# A minibinder against a helical face of N(6)-L-threonylcarbamoyladenine synthase

An arginine, with its long aliphatic stem and charged tip, sits beside an isoleucine on a largely helical face of bacterial N(6)-L-threonylcarbamoyladenine synthase, a tRNA-modifying enzyme. This face was the target of an 86-residue minibinder. Every structure and every effect on binding described here was predicted by computer rather than measured.

Target sequence: MAAILCIETATTNCSVALSVNGSVVAFKEDNPDGSQKGYSHAEKLHGYIEEVLKSGDLSEDKLDAIAVSKGPGSYTGLRIGVSAAKGLCFALDIPLISIATLQSLSLQVKETNAYVVPLLDARRMEVYSAVFSSEAMPNDRQDKIRETKAEILTEDSFSDYLKKGKTVFIGDGVSKFKAICQHPNAVFVEDKLPSAKQMAELSEKKFKKSDFEDVAYFEPYYLKDFIAG

Starting binder: GEEEDFEELEEKLEELLEKYEESDKDPEEIMNEIIVEGYEIMEEFLKKRKKKDIVEAIKFMSEVLKVFLKELREFLEEIKKRRKKR

Predicted structure:
Amino acid sequence: MAAILCIETATTNCSVALSVNGSVVAFKEDNPDGSQKGYSHAEKLHGYIEEVLKSGDLSEDKLDAIAVSKGPGSYTGLRIGVSAAKGLCFALDIPLISIATLQSLSLQVKETNAYVVPLLDARRMEVYSAVFSSEAMPNDRQDKIRETKAEILTEDSFSDYLKKGKTVFIGDGVSKFKAICQHPNAVFVEDKLPSAKQMAELSEKKFKKSDFEDVAYFEPYYLKDFIAG
Amino acid sequence: GEEEDFEELEEKLEELLEKYEESDKDPEEIMNEIIVEGYEIMEEFLKKRKKKDIVEAIKFMSEVLKVFLKELREFLEEIKKRRKKR
């Protein structure tokens, strides 16, 4: 049983959740549909953390870990969230858990027996994308079919999955693909941004496995501008 | 808890802001760069300072953030003033 504070700032949604035993017990977010820009996270994140911890009645209990959405996503948004998470880990001497942003986004899809393709807007003609399978593995998204990458969408994108069956696209990058994809197996879920709520079950699983980051050296996953270090 | 001495934090943030005093970059771009670098400075400041419980840690983080936002606000007002004079 773990109390884990989950922080999601990879997009324009400033989202905070408190997880207890893998379930959300309190949360706060400002922009689940995508209308605001980066540095509003700096002004809002601290207040949301205070509200969520207070709402979860954690004043007498101890946090066991901080979970942070690592990206890909907004350069500024990721820095704000990761630095806040690392700061709390240093101050409280508790471990840091990272969650792949597209993995948590994919969990918003409840469809079974489908491929799930989270798509985040990556400027210009690109998206951030990954491919998951929802078949046969309830609440376990370890069936990652294709790793996260930045890519330019074409009419042939994801055709290998679309040919095989129902394929659900989710995120703020969906409109780019919907405009060029007419395949009958495509299902489009627009106007969804990553949220800290879906990080609860993922972070509990990582906590039970002691799957922690090195707090001192952890950095956001800056996929598009990433230079291998 | 005891209050932290934020003079070192303020000095480092002022040094950061000086780099941008004469920048010709777009204001939004300047803001984003300052936010990223400022959070890196705050992260290093927090790294050396453990707290005994959640309440103290949140209070400490709030105080650090208030220092940063105050310095940033003052900087932006000064930049606006200088650009209007030109």

In the starting model, the binder's helix 2 ran along the target from Tyr75 to Phe90, passing that arginine, Arg79. A loop crossed target Ala91 and Asp93, and helix 3 returned over target Leu53, Glu50 and His46. Each mutant was made from the best design so far, the incumbent, and compared with it.

## Helix 3 and the connecting loop

Ser62→Lys was strongly favored by the calculation. The serine, on binder helix 3, had rested against target His46 and hydrogen-bonded to it. The longer, positively charged lysine formed a salt bridge with target Glu50, which probably outweighed the lost hydrogen bond and some lost packing by binder Ile54. This mutant became the incumbent.

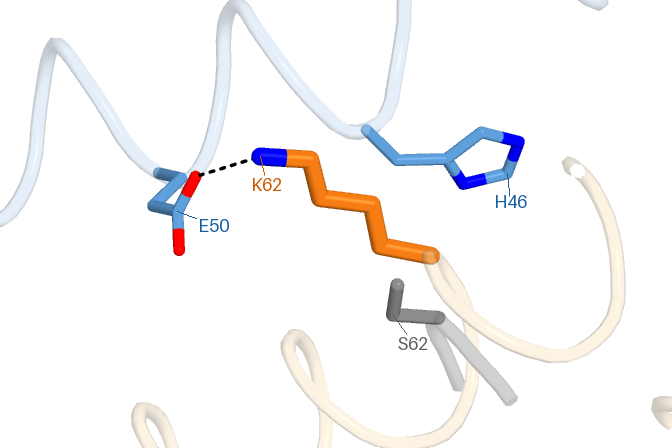
Ser62→Lys with target His46 and Glu50; in the close-ups, the old side chain is gray, the new one orange and the target's residues blue. The close-ups each come from a single predicted structure, whose polar contacts are dashed; a bond that most other predictions lack is treated as absent in the text.

Arg49→Met, in the binder's loop, was heavily disfavored and was dropped. The arginine had only grazed target Ala91, and the methionine could not be placed reliably. The contacts did not explain so large a penalty.

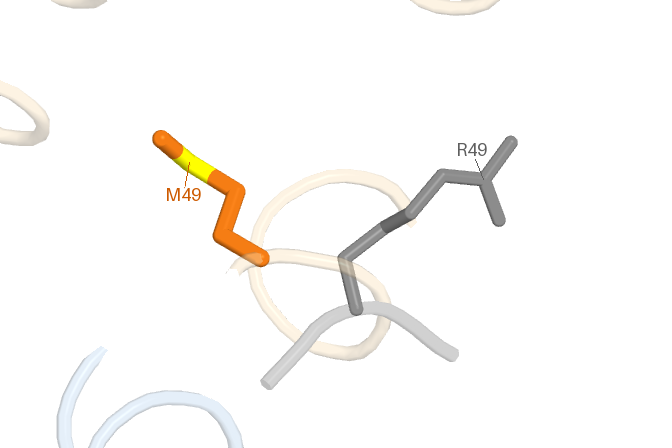
Arg49→Met, with no target residue near enough to be drawn.

The calculation was essentially indifferent to Asp53→Asn. The loop aspartate had made marginal contact with target Leu92, whereas the neutral asparagine lay against target Glu60 and hydrogen-bonded to it. Packing elsewhere shifted in both directions, perhaps offsetting any benefit of the new bond. The incumbent kept Asp53.

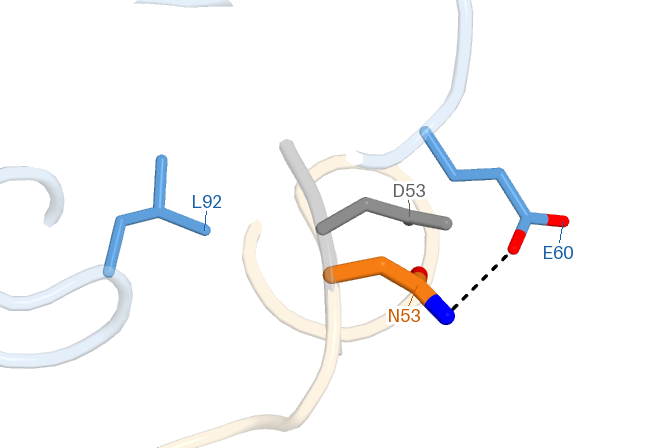
Asp53→Asn with target Glu60 and Leu92.

## Polar side chains along the helices

Glu43→Ala was strongly disfavored. From binder helix 2, the glutamate had hydrogen-bonded to target Ser83, paired with the charge of Lys86 and packed against Lys86 and Phe90. Alanine merely skimmed target Ser83, Gly87 and Phe90. Losing both the carboxylate and the reach of the side chain was the likely cost, and the glutamate stayed.

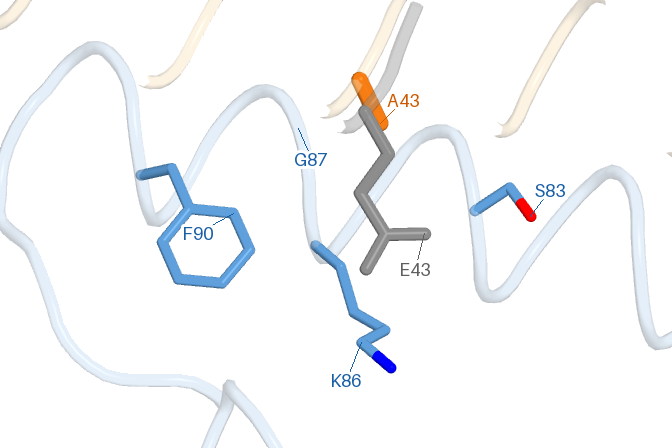
Binder Glu43→Ala with target Ser83, Lys86, Gly87 and Phe90.

Arg73→Val, on binder helix 3, was disfavored by a wide margin and was discarded. The arginine had hydrogen-bonded to target Tyr39, while valine found no lasting contact. Binder Met31 and Ile35 also lost their packing against that tyrosine, suggesting that the arginine helped hold a small cluster together around the ring.

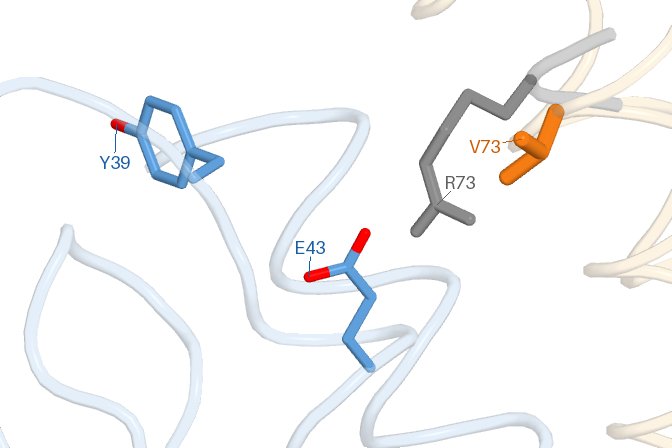
Arg73→Val with the target's Tyr39 and Glu43.

## Helix 3 opposite target Glu50 and Leu53

The calculation favored Val55→Tyr. Valine, near the start of binder helix 3, had made no consistent contact with the target. Tyrosine leaned on target Leu53 and hydrogen-bonded to the backbone of Leu53 and Leu58. Its ring apparently spanned a gap that valine could not, bringing a hydroxyl to available main-chain groups. The mutation joined Lys62 in the incumbent.

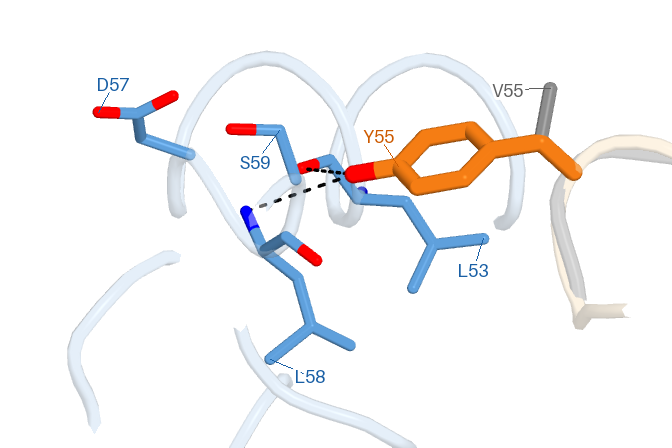
Val55→Tyr with target Leu53, Asp57, Leu58 and Ser59.

Lys62→Glu was sharply disfavored. The binder's lysine had lain along target His46 and formed a salt bridge with Glu50; glutamate instead put a negative charge close to that same acid. Contacts on helix 2 shifted too, but charge offered the simplest reading of this position, since lysine had outranked both neutral serine and acidic glutamate. Lys62 was retained.

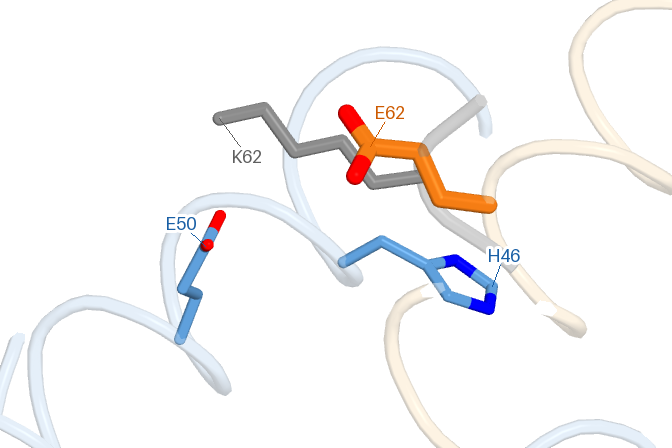
Lys62→Glu with target His46 and Glu50.

Ile58→Val was favored and was carried forward. On binder helix 3, isoleucine had packed against target His46 and Ile49, whereas valine, one carbon smaller, settled against Ile49 and Glu50. The smaller branched side chain may have fitted this helix-to-helix contact more comfortably, although the exchange of partners alone did not establish why.

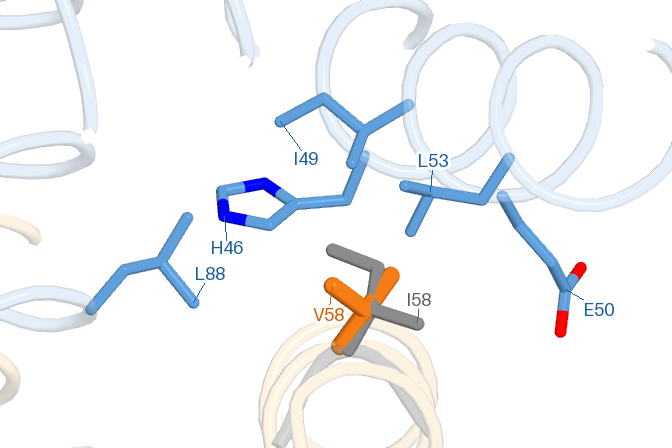
Ile58→Val with target His46, Ile49, Glu50, Leu53 and Leu88.

## Along the target helix bearing Arg79

The Glu40→Ser mutant was strongly disfavored by the calculation. The glutamate on binder helix 2 had formed a salt bridge with target Arg79, which the short, uncharged serine scarcely reached. A new salt bridge between binder Lys50 and target Asp93 evidently did not make up for this, or for packing lost at target Leu88, Phe90 and Ala91. The incumbent stood.

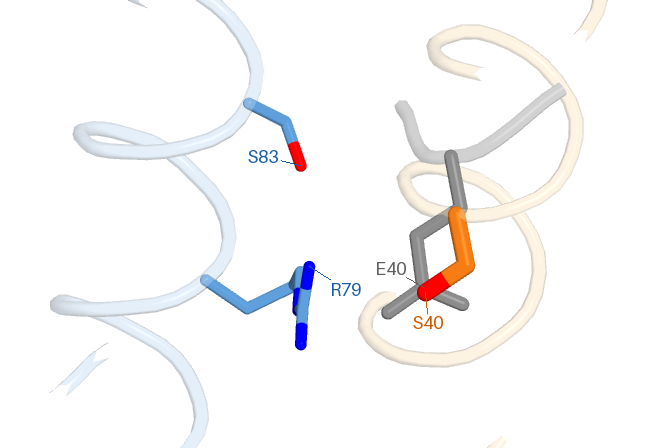
Glu40→Ser with target Arg79 and Ser83.

Met61→Tyr was disfavored, so methionine remained on binder helix 3. Both side chains packed against target His46 and Leu88, and tyrosine also reached Ala84. However, binder Val36, Leu46 and Ile54 lost their respective contacts with target Thr76, Ala91 and Leu88. The rigid ring may have altered how the binder sat, where flexible methionine could adapt.

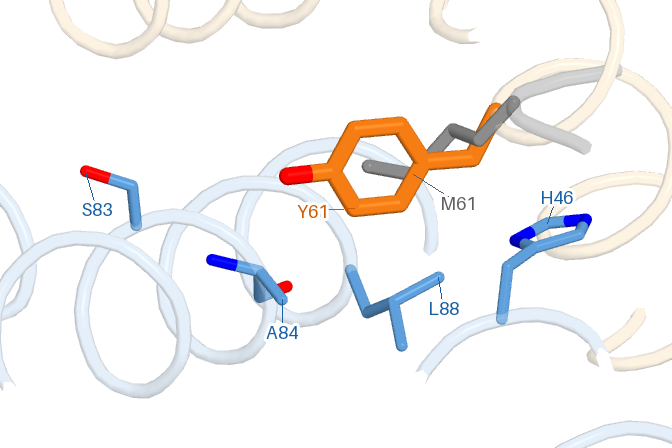
Met61→Tyr with target His46, Ser83, Ala84 and Leu88.

Val36→Ile came out favored and entered the incumbent. Valine, on binder helix 2, had packed against target Thr76 and Arg79. Isoleucine preserved those contacts and extended to Tyr75. The extra carbon probably buried more nonpolar surface while keeping the same branched shape near the backbone.

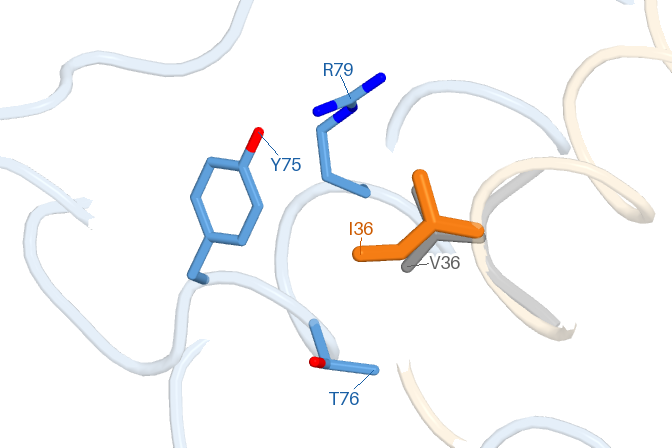
Val36→Ile with target Tyr75, Thr76 and Arg79.

The binder mutation Tyr39→Phe was heavily disfavored. This helix 2 tyrosine had packed against target Ala42, Ile80 and Ser83 and hydrogen-bonded to the backbone of Ala42. Phenylalanine kept Ile80 and Ser83 and gained Arg79, but lost Ala42 altogether. Binder Met31 and Ile35 also came away from the target's own Tyr39. The hydroxyl seemed to tether this part of helix 2 to the target, and the tyrosine was kept.

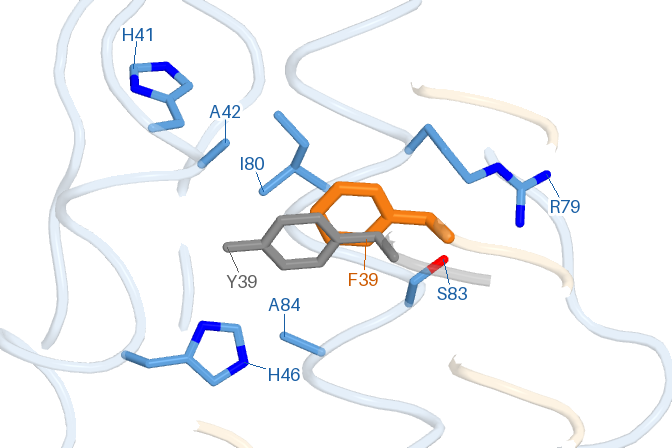
Binder Tyr39→Phe with nearby target residues, including Ala42, Arg79, Ile80 and Ser83.

## Acidic residues of helix 2 and the loop

The calculation strongly disfavored Glu28→Asp, and it was not adopted. Neither side chain on binder helix 2 held a stable contact with the target, so direct contacts did not explain the result. Elsewhere, the hydrogen bond from binder Arg73 to target Tyr39 disappeared. Aspartate suits helices less well than glutamate, making an indirect structural effect possible.

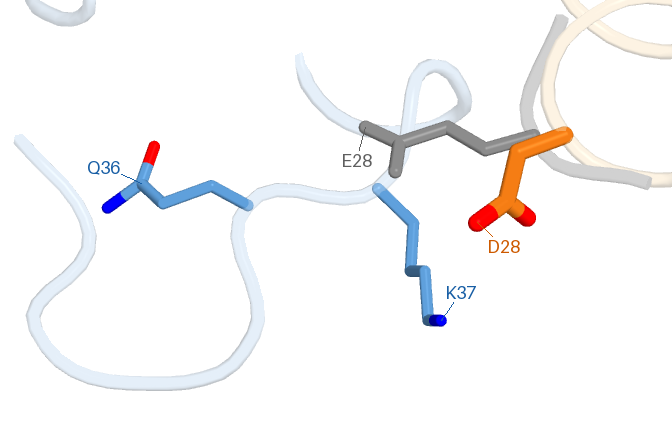
Glu28→Asp with target Gln36 and Lys37.

Glu43→Ala, now made in the updated incumbent, was again strongly disfavored. The binder lost the glutamate's hydrogen bond to target Ser83, its salt bridge with Lys86 and its close packing against Phe90, leaving only glancing contacts there. The mutations accepted in the meantime had apparently not made this glutamate dispensable, and it stayed.

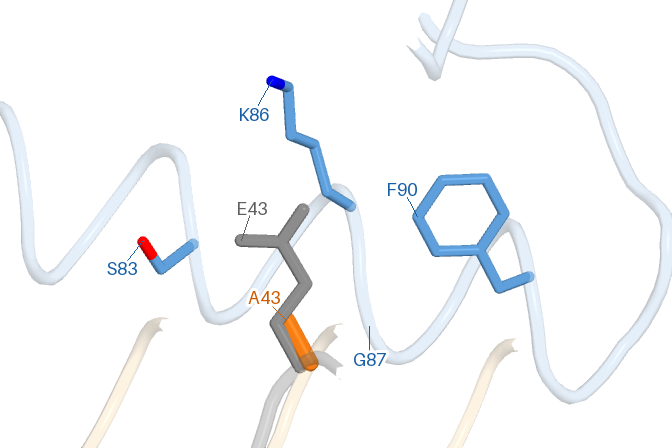
Binder Glu43→Ala in the updated incumbent, with target Ser83, Lys86, Gly87 and Phe90.

Asp53→Asn, also made in the updated incumbent, was disfavored and was set aside. The binder's aspartate now lay against target Asp61, close to a like charge; asparagine removed that pairing and hydrogen-bonded to target Glu60 as before. Yet binder Tyr39 lost its bond to the backbone of target Ala42, and binder Glu40 its salt bridge with target Arg79. These distant losses may explain why a mutation that had been neutral earlier carried a cost here.

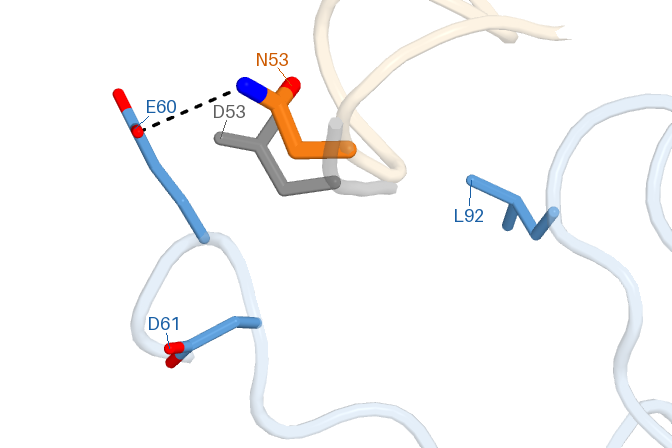
Asp53→Asn with target Glu60, Asp61 and Leu92.

## The interface as a whole

The best design was Val36→Ile + Val55→Tyr + Ile58→Val + Ser62→Lys. The calculation favored it strongly over the starting binder, and its interface was predicted with confidence.

Final binder: GEEEDFEELEEKLEELLEKYEESDKDPEEIMNEIIIEGYEIMEEFLKKRKKKDIYEAVKFMKEVLKVFLKELREFLEEIKKRRKKR

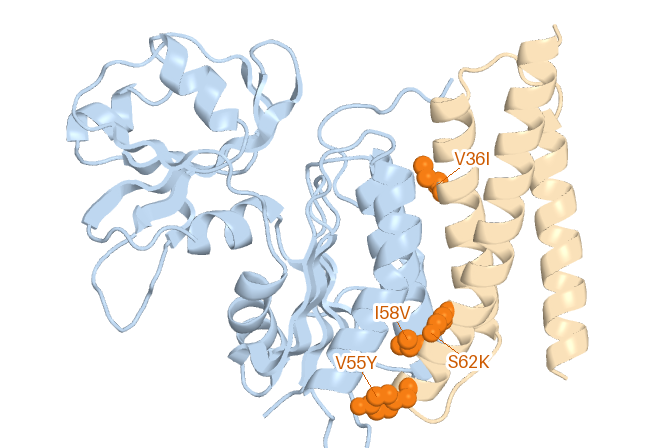
The final complex, with the target pale blue, the binder pale orange and the side chains that differ from the start as orange spheres.

On binder helix 2, the predictions favored isoleucine at 36 against target Tyr75, Thr76 and Arg79, and tyrosine at 39 with its hydroxyl on the backbone of target Ala42. They also favored glutamates at 40 and 43, facing target Arg79 and Lys86 respectively. On helix 3, the preferred residues were tyrosine at 55 to reach the target backbone, compact valine at 58, flexible methionine at 61, lysine at 62 opposite target Glu50, and arginine at 73 beside target Tyr39.

The predictions argued against short, uncharged side chains at binder positions 40, 43 and 73, an acid at 62, a tyrosine ring at 61 and removal of the hydroxyl at 39. They also favored keeping binder Glu28, Arg49 and Asp53 over the replacements tried, for reasons that local contacts did not reveal. Overall, predicted binding was best when charges were complementary, tyrosine hydroxyls reached the target backbone, and nonpolar side chains were sized to the space available.